Mutating a two-helix minibinder against an actinomycete acyl carrier protein

The binder covered a mostly helical surface of its target, an acyl carrier protein from Actinomycetes. This surface combines exposed hydrophobic side chains, a flat stretch of alanine and glycine, and acidic loops at its edges.

Target sequence: MTSPATTGPAYAAVLAEVTDALHTVLDDLELDDTPITPDTRFVEDLDLESIDLVTLTAELGGRYGDRVDFPAWFASLELSDIIGLTVGQLVQYIAGCLR

Starting binder, 94 residues: SNLERAEKKKREFLIESFKFARFLMKEIQPEYEEAKKEIEREVEENGDEDPDELRARLYARFYAWVGEQLEPYREEEREAKKELEEEVRKILGQ

The two are predicted to dock like this:
Amino acid sequence: MTSPATTGPAYAAVLAEVTDALHTVLDDLELDDTPITPDTRFVEDLDLESIDLVTLTAELGGRYGDRVDFPAWFASLELSDIIGLTVGQLVQYIAGCLR
Amino acid sequence: SNLERAEKKKREFLIESFKFARFLMKEIQPEYEEAKKEIEREVEENGDEDPDELRARLYARFYAWVGEQLEPYREEEREAKKELEEEVRKILGQ
């Protein structure tokens, strides 16, 4: 059984949007041509600073409007979650909100 | 070991940086709630516009404002990270 939140056109569209937002936010951090995948970790793989993660959620907030509550999502994250937080986890949250 | 000390410094920096980012998002939250009310009021008052397109534009404006508020802190964090990297180099003897 395939979950709509992890596969399919909606998931792929959200992944593409998040990837584009990452390039927009982090262009001065020399984000390489390395592919961004659902397994990419913001901290360990992208060396992302925490303010950049907030900036990413603001950029995505501008794209999704009231369909996704990014302040609530960010406020719910535990410190232990952040070190392993992946692009796919964010994409899954957004895709879930859009359903 | 010096490698373990360096890695501990990096992890502590990330944890403290994230605590600060969460604090900033909580400080923005009242502005977000007020913006939601204002946006819905404008959508109701501008019946000639497509409500979904108007919402999208108004949320984009709000989040652009958020980005502007964050920019000084992004600059401060870049500077702090450079200091961390120098400290790590000293720990590792490089």

The binder's first helix lay across target Ser50, Pro71 and Phe74, and its second ran along the target from Asp66 to Asp47. All structures and binding effects described here were computed, and none was measured. Each round mutated the best design so far, called the parent sequence.

Round 1. S17Y and R22Y were predicted to weaken binding greatly. Binder Arg22 had hydrogen-bonded to the backbone of target Ala75 and Leu77, whereas Tyr22 rested on target Pro71. Tyr17 gained a backbone hydrogen bond with target Ser50, apparently too little compensation.

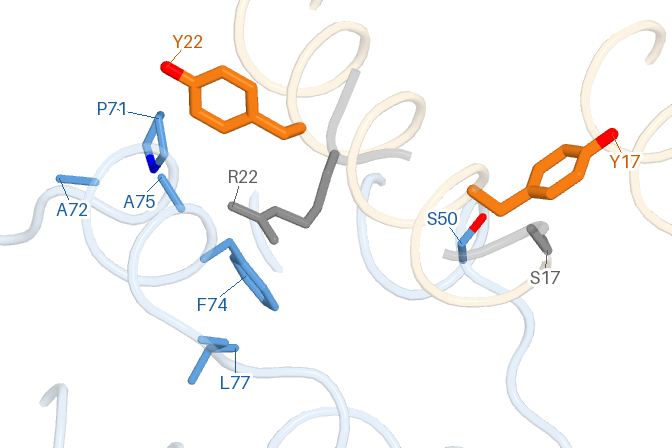
R22Y and S17Y near target Ser50, Pro71, Ala75 and Leu77, with old side chains gray, new ones orange and target residues blue. Here and below, any dashes link polar atoms that lie close in one sampled model; only those that persist from model to model count as bonds in the text.

Round 2. With R11I and Y63T, computed binding went down. Binder position 11 touched target Ile83 either way. Binder Tyr63 had covered target Ala58, Gly61 and Gly62, but threonine met only Glu59. Glycines leave a helix's backbone exposed, which probably suits a broad ring.

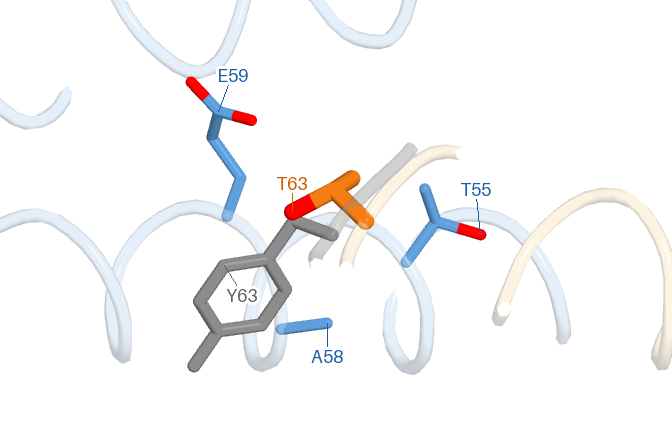
Y63T near target Thr55, Ala58 and Glu59, with the old binder laid onto the new pose.

Round 3. A21V and A60M left predicted affinity about level and were not kept. Val21 added target Val54 to its contacts, and Met60 settled against target Gly62. Losses elsewhere, including binder Phe18's contact with target Leu79, may have offset these gains.

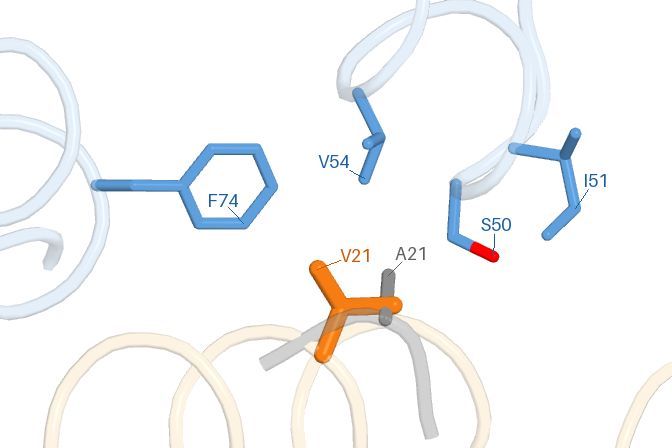
A21V among target Ser50, Ile51, Val54 and Phe74.

Round 4. Predicted affinity fell with A21G and Y59A. Without its methyl group, binder residue 21 only grazed target Ser50 and Phe74, while Ala59 kept target Gly65 but lost Asp66. Both mutations removed contact surface, and glycine may also have loosened the helix.

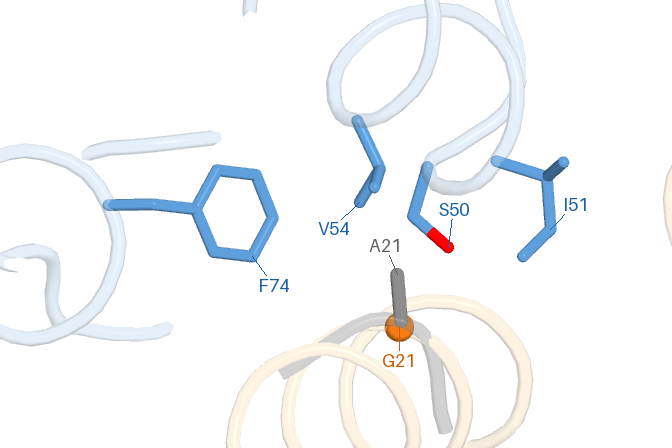
A21G facing target Ser50, Ile51, Val54 and Phe74.

Round 5. R22K and R78K were predicted to strengthen binding, and both entered the parent sequence. Lys22 kept the hydrogen bond to target Leu77's backbone and leaned on Ala75 instead of Phe74. Lys78 made no lasting contact. Binder Phe18 traded target Leu79 for Val43 and Leu53, so repacking may have contributed.

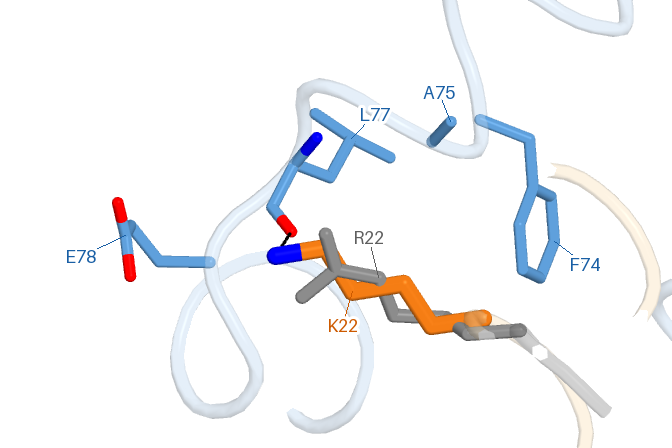
R22K beside target Phe74, Ala75 and Leu77.

Round 6. Q29R with Y32F was predicted to destabilize the complex. Binder Gln29 had rested on target Pro71, but arginine merely brushed Ala72. Phe32 retained tyrosine's contacts with target Asp69 and Pro71, making position 29 the likelier cause, though the pair was not separated.

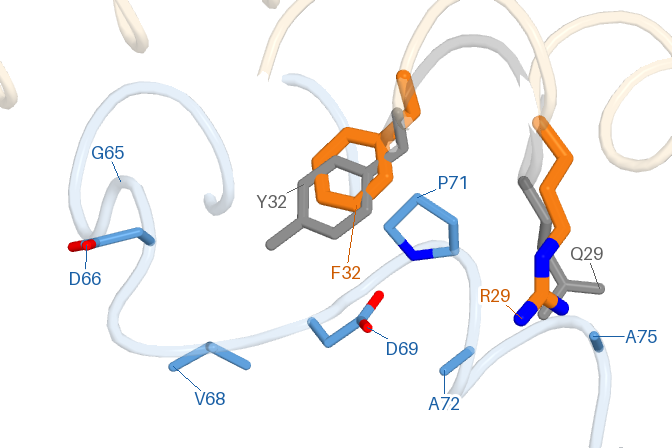
Y32F and Q29R around target Asp69, Pro71 and Ala72.

Round 7. Computed binding went down sharply with A21E and Y63H. No reliable pose emerged, so the new contacts are unknown. Glutamate plausibly fitted badly in the small space against target Ser50 and Phe74, and histidine offered a smaller, more polar ring to the target's glycines.

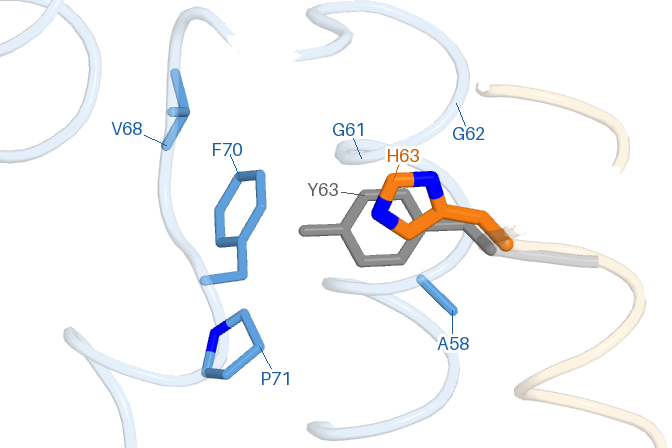
Y63H with target Ala58, Gly61, Gly62 and Pro71.

Round 8. Y63L and E77L were predicted to diminish binding severely. Leu63 touched target Ala58 and Glu59 but gave up both glycines and Pro71. Leu77 removed a negative charge near target Glu49, yet also erased Glu77's hydrogen bonds to target Ser50 and Ile51. Those residues begin a helix, where free backbone NH groups welcome a carboxylate.

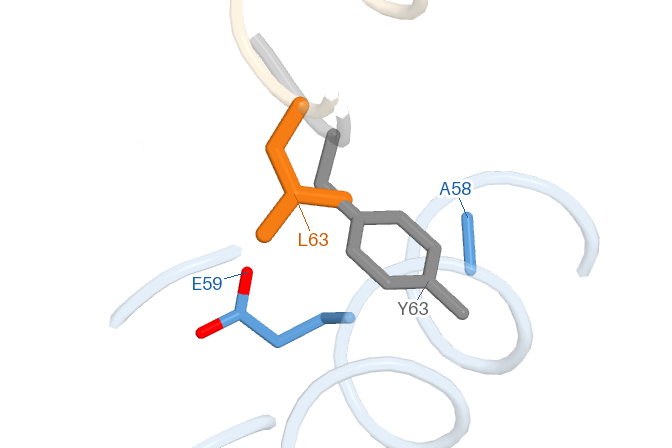
Y63L by target Ala58 and Glu59, with the old binder superimposed on the new pose.

Round 9. With K22F and Y59R, predicted affinity fell steeply. Phe22 reached target Phe74 and Ile82, but its ring could not replace the hydrogen bond to Leu77. Arg59 lost tyrosine's hold on target Gly65 and Asp66 and formed no salt bridge, despite its complementary charge.

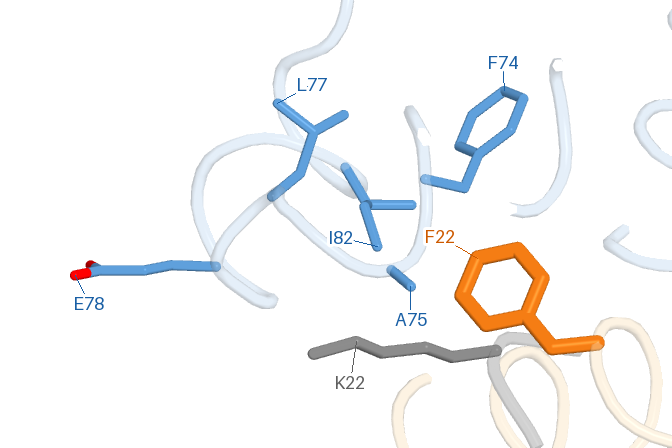
K22F near target Phe74, Leu77 and Ile82.

Round 10. Q29W and Y59H were predicted to weaken binding greatly. Trp29 added target Phe70 alongside Pro71, while binder Ile28 and Tyr63 lost that proline, perhaps crowded out. His59 also let go of target Gly65 and Asp66, so either mutation could have been responsible.

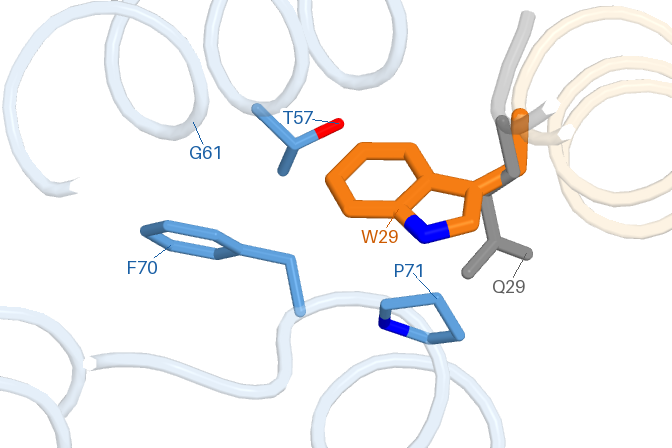
Q29W by target Phe70 and Pro71, with the old binder laid onto the new pose.

Round 11. Q29Y and A56T made little difference to computed binding, and the parent sequence stayed. Tyr29 sat on target Pro71 as glutamine had, and binder position 56 lost only a glancing touch with target Gly62. A ring at position 29 thus seemed tolerable.

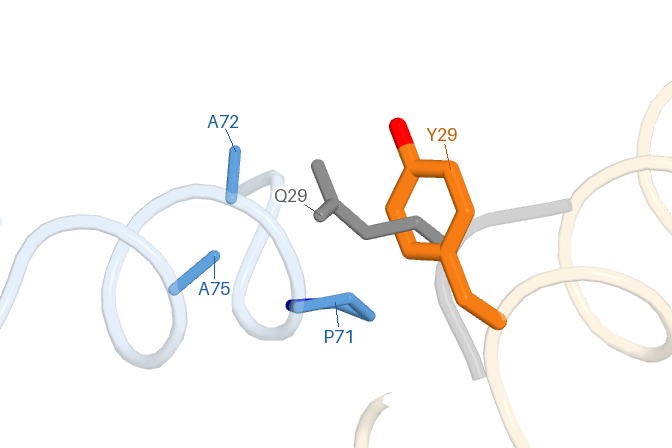
Q29Y beside target Pro71, Ala72 and Ala75.

Round 12. K22R and Q29E were predicted to diminish binding. The restored arginine hydrogen-bonded to the backbone of target Ala75 and Leu77. Glu29, however, left target Pro71, as did binder Ile28 and Tyr63. As in round 6, a charged residue at 29 seemed a poor partner for the nonpolar proline, though the reversion may share the blame.

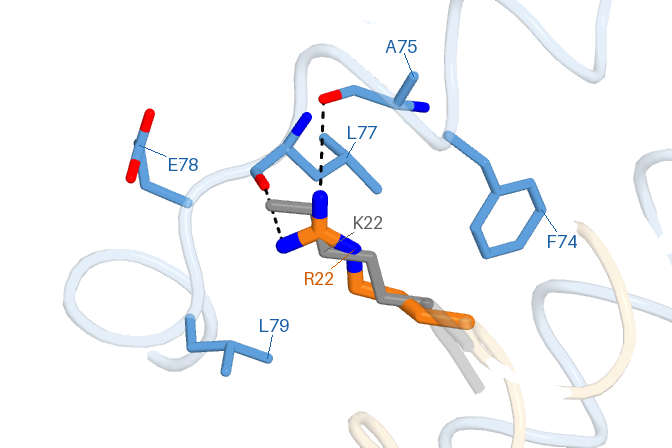
K22R alongside target Phe74, Ala75 and Leu77.

Round 13. R55H and Y63Q sent computed binding far down. His55 lost only a marginal contact with target Asp66. Gln63 abandoned the target's alanine and glycine patch for Glu59, and the binder shifted, suggesting that the tyrosine had helped to seat it.

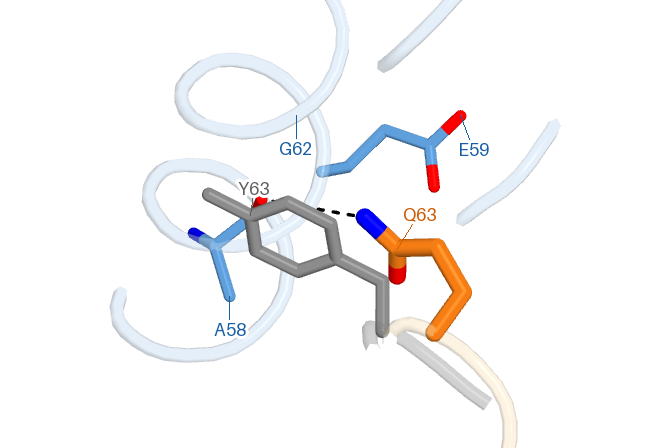
Y63Q near target Ala58, Glu59 and Gly62, with the old binder overlaid on the new pose.

Round 14. Predicted affinity rose with Q29L and K90E, and both were carried forward. Leu29 covered target Ala72 as well as Pro71, a nonpolar match for two small nonpolar residues. Binder position 90 had no stable contact before or after. Leucine is therefore the more obvious explanation, although it was never tested alone.

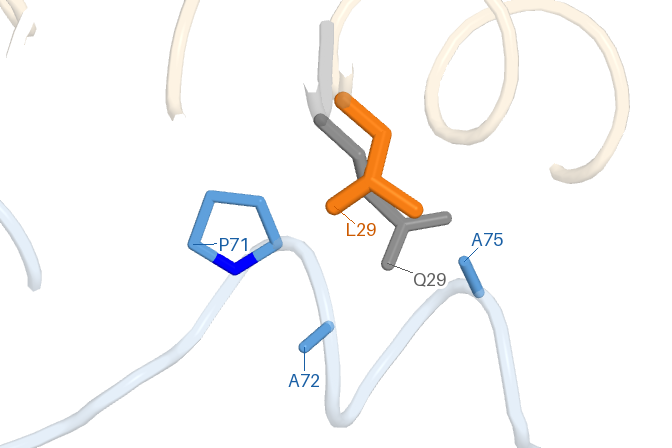
Q29L next to target Pro71, Ala72 and Ala75.

Round 15. K9L and E31L were predicted to boost binding and joined the parent sequence. Neither position engaged the target before or after, so the contacts do not explain the gain. Leucine favors helices and might have steadied the binder itself.

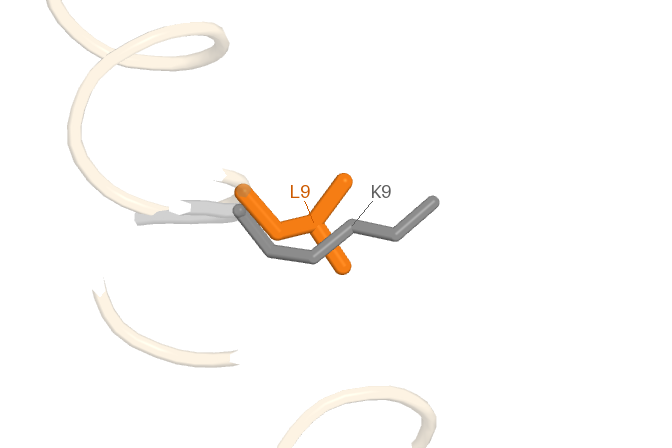
K9L, with no target residue close enough to be drawn.

Round 16. M25I and Y63W left the complex's predicted stability essentially unchanged and were not adopted. Ile25 kept methionine's contacts with target Val54, Pro71 and Phe74. Trp63 covered target Ala58, Gly61, Gly62 and Pro71 just as tyrosine had, supporting the idea that this patch suits a large, flat ring.

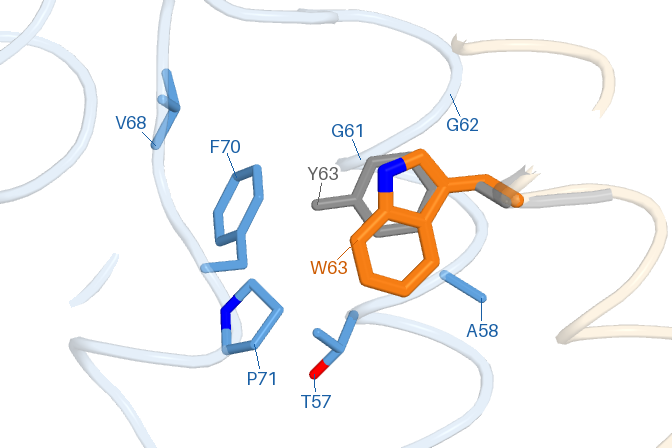
Y63W over target Ala58, Gly61, Gly62 and Pro71.

Round 17. With K19F and K26Y, computed binding went down. Binder Lys19 had lain against target Leu79, and Lys26 had skimmed target Ala75, but neither ring found a steady partner. Binder Phe18 also lost target Val43 and Ser50, which may have added to the cost.

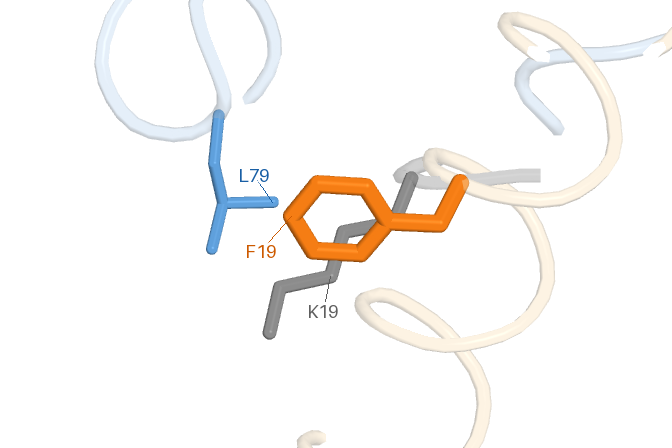
K19F near target Leu79.

Round 18. K26A and Y63Q were predicted to destabilize the complex markedly. Ala26 gave up only a faint contact with target Ala75, whereas Gln63 scarcely reached target Glu59 and Gly62. Y63Q had now accompanied large predicted losses with two different partners, which points toward the missing ring.

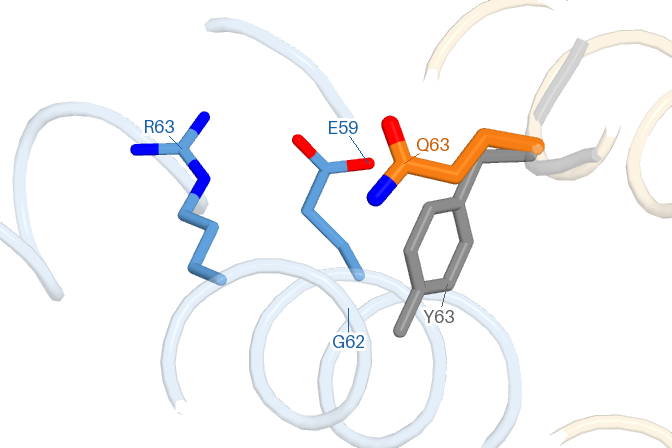
Y63Q by target Glu59, Gly62 and Arg63, with the old binder laid onto the new pose.

Round 19. Predicted affinity held about steady with K19I and R74K, and neither was kept. Ile19 preserved the contact with target Leu79. Lys74 still touched target Ile51 but lost Thr55, the salt bridge to Asp52 and the hydrogen bond to Val25's backbone. Either these mattered little or isoleucine compensated.

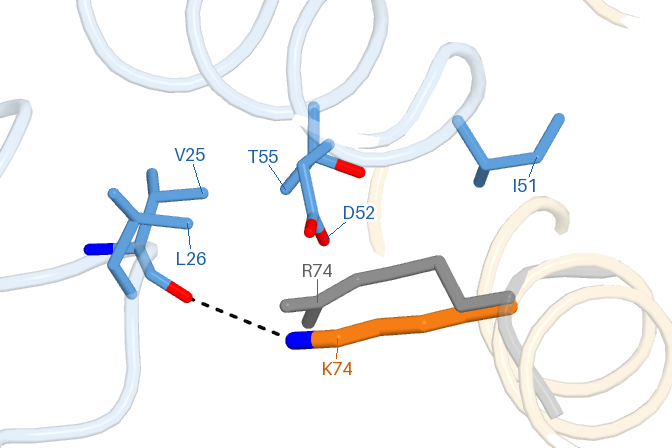
R74K among target Val25, Ile51, Asp52 and Thr55.

The best design came from round 15, and its predicted binding was far stronger than that of the start. It carried K9L, R22K, Q29L, E31L, R78K and K90E.

Final sequence: SNLERAEKLKREFLIESFKFAKFLMKEILPLYEEAKKEIEREVEENGDEDPDELRARLYARFYAWVGEQLEPYREEEKEAKKELEEEVREILGQ

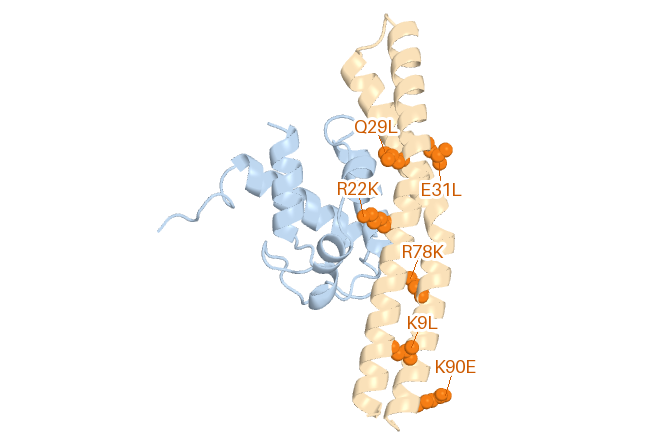
The whole final complex, with the target pale blue, the binder pale orange and side chains that differ from the start as orange spheres.

Because mutations came in pairs, the preferences of single positions are inferences. Most clearly, the predictions favor a large aromatic residue, tyrosine or tryptophan, at binder position 63, lying over target Ala58, Gly61 and Gly62. They also favor binder Tyr59 against target Gly65 and Asp66, leucine at 29 on target Pro71 and Ala72, and lysine at 22 donating a hydrogen bond to target Leu77's backbone. Alanine or valine suited binder position 21, and methionine or isoleucine suited 25.

Binder Phe18, never varied, filled a largely hydrophobic site that included target Val43, Leu53 and Ile82, while binder Glu77 hydrogen-bonded to target Ser50 and Ile51. Both look worth preserving. On the binder, the predictions argue against smaller residues at 63, replacing Tyr59, rings at 22, charges at 29, and glycine or glutamate at 21.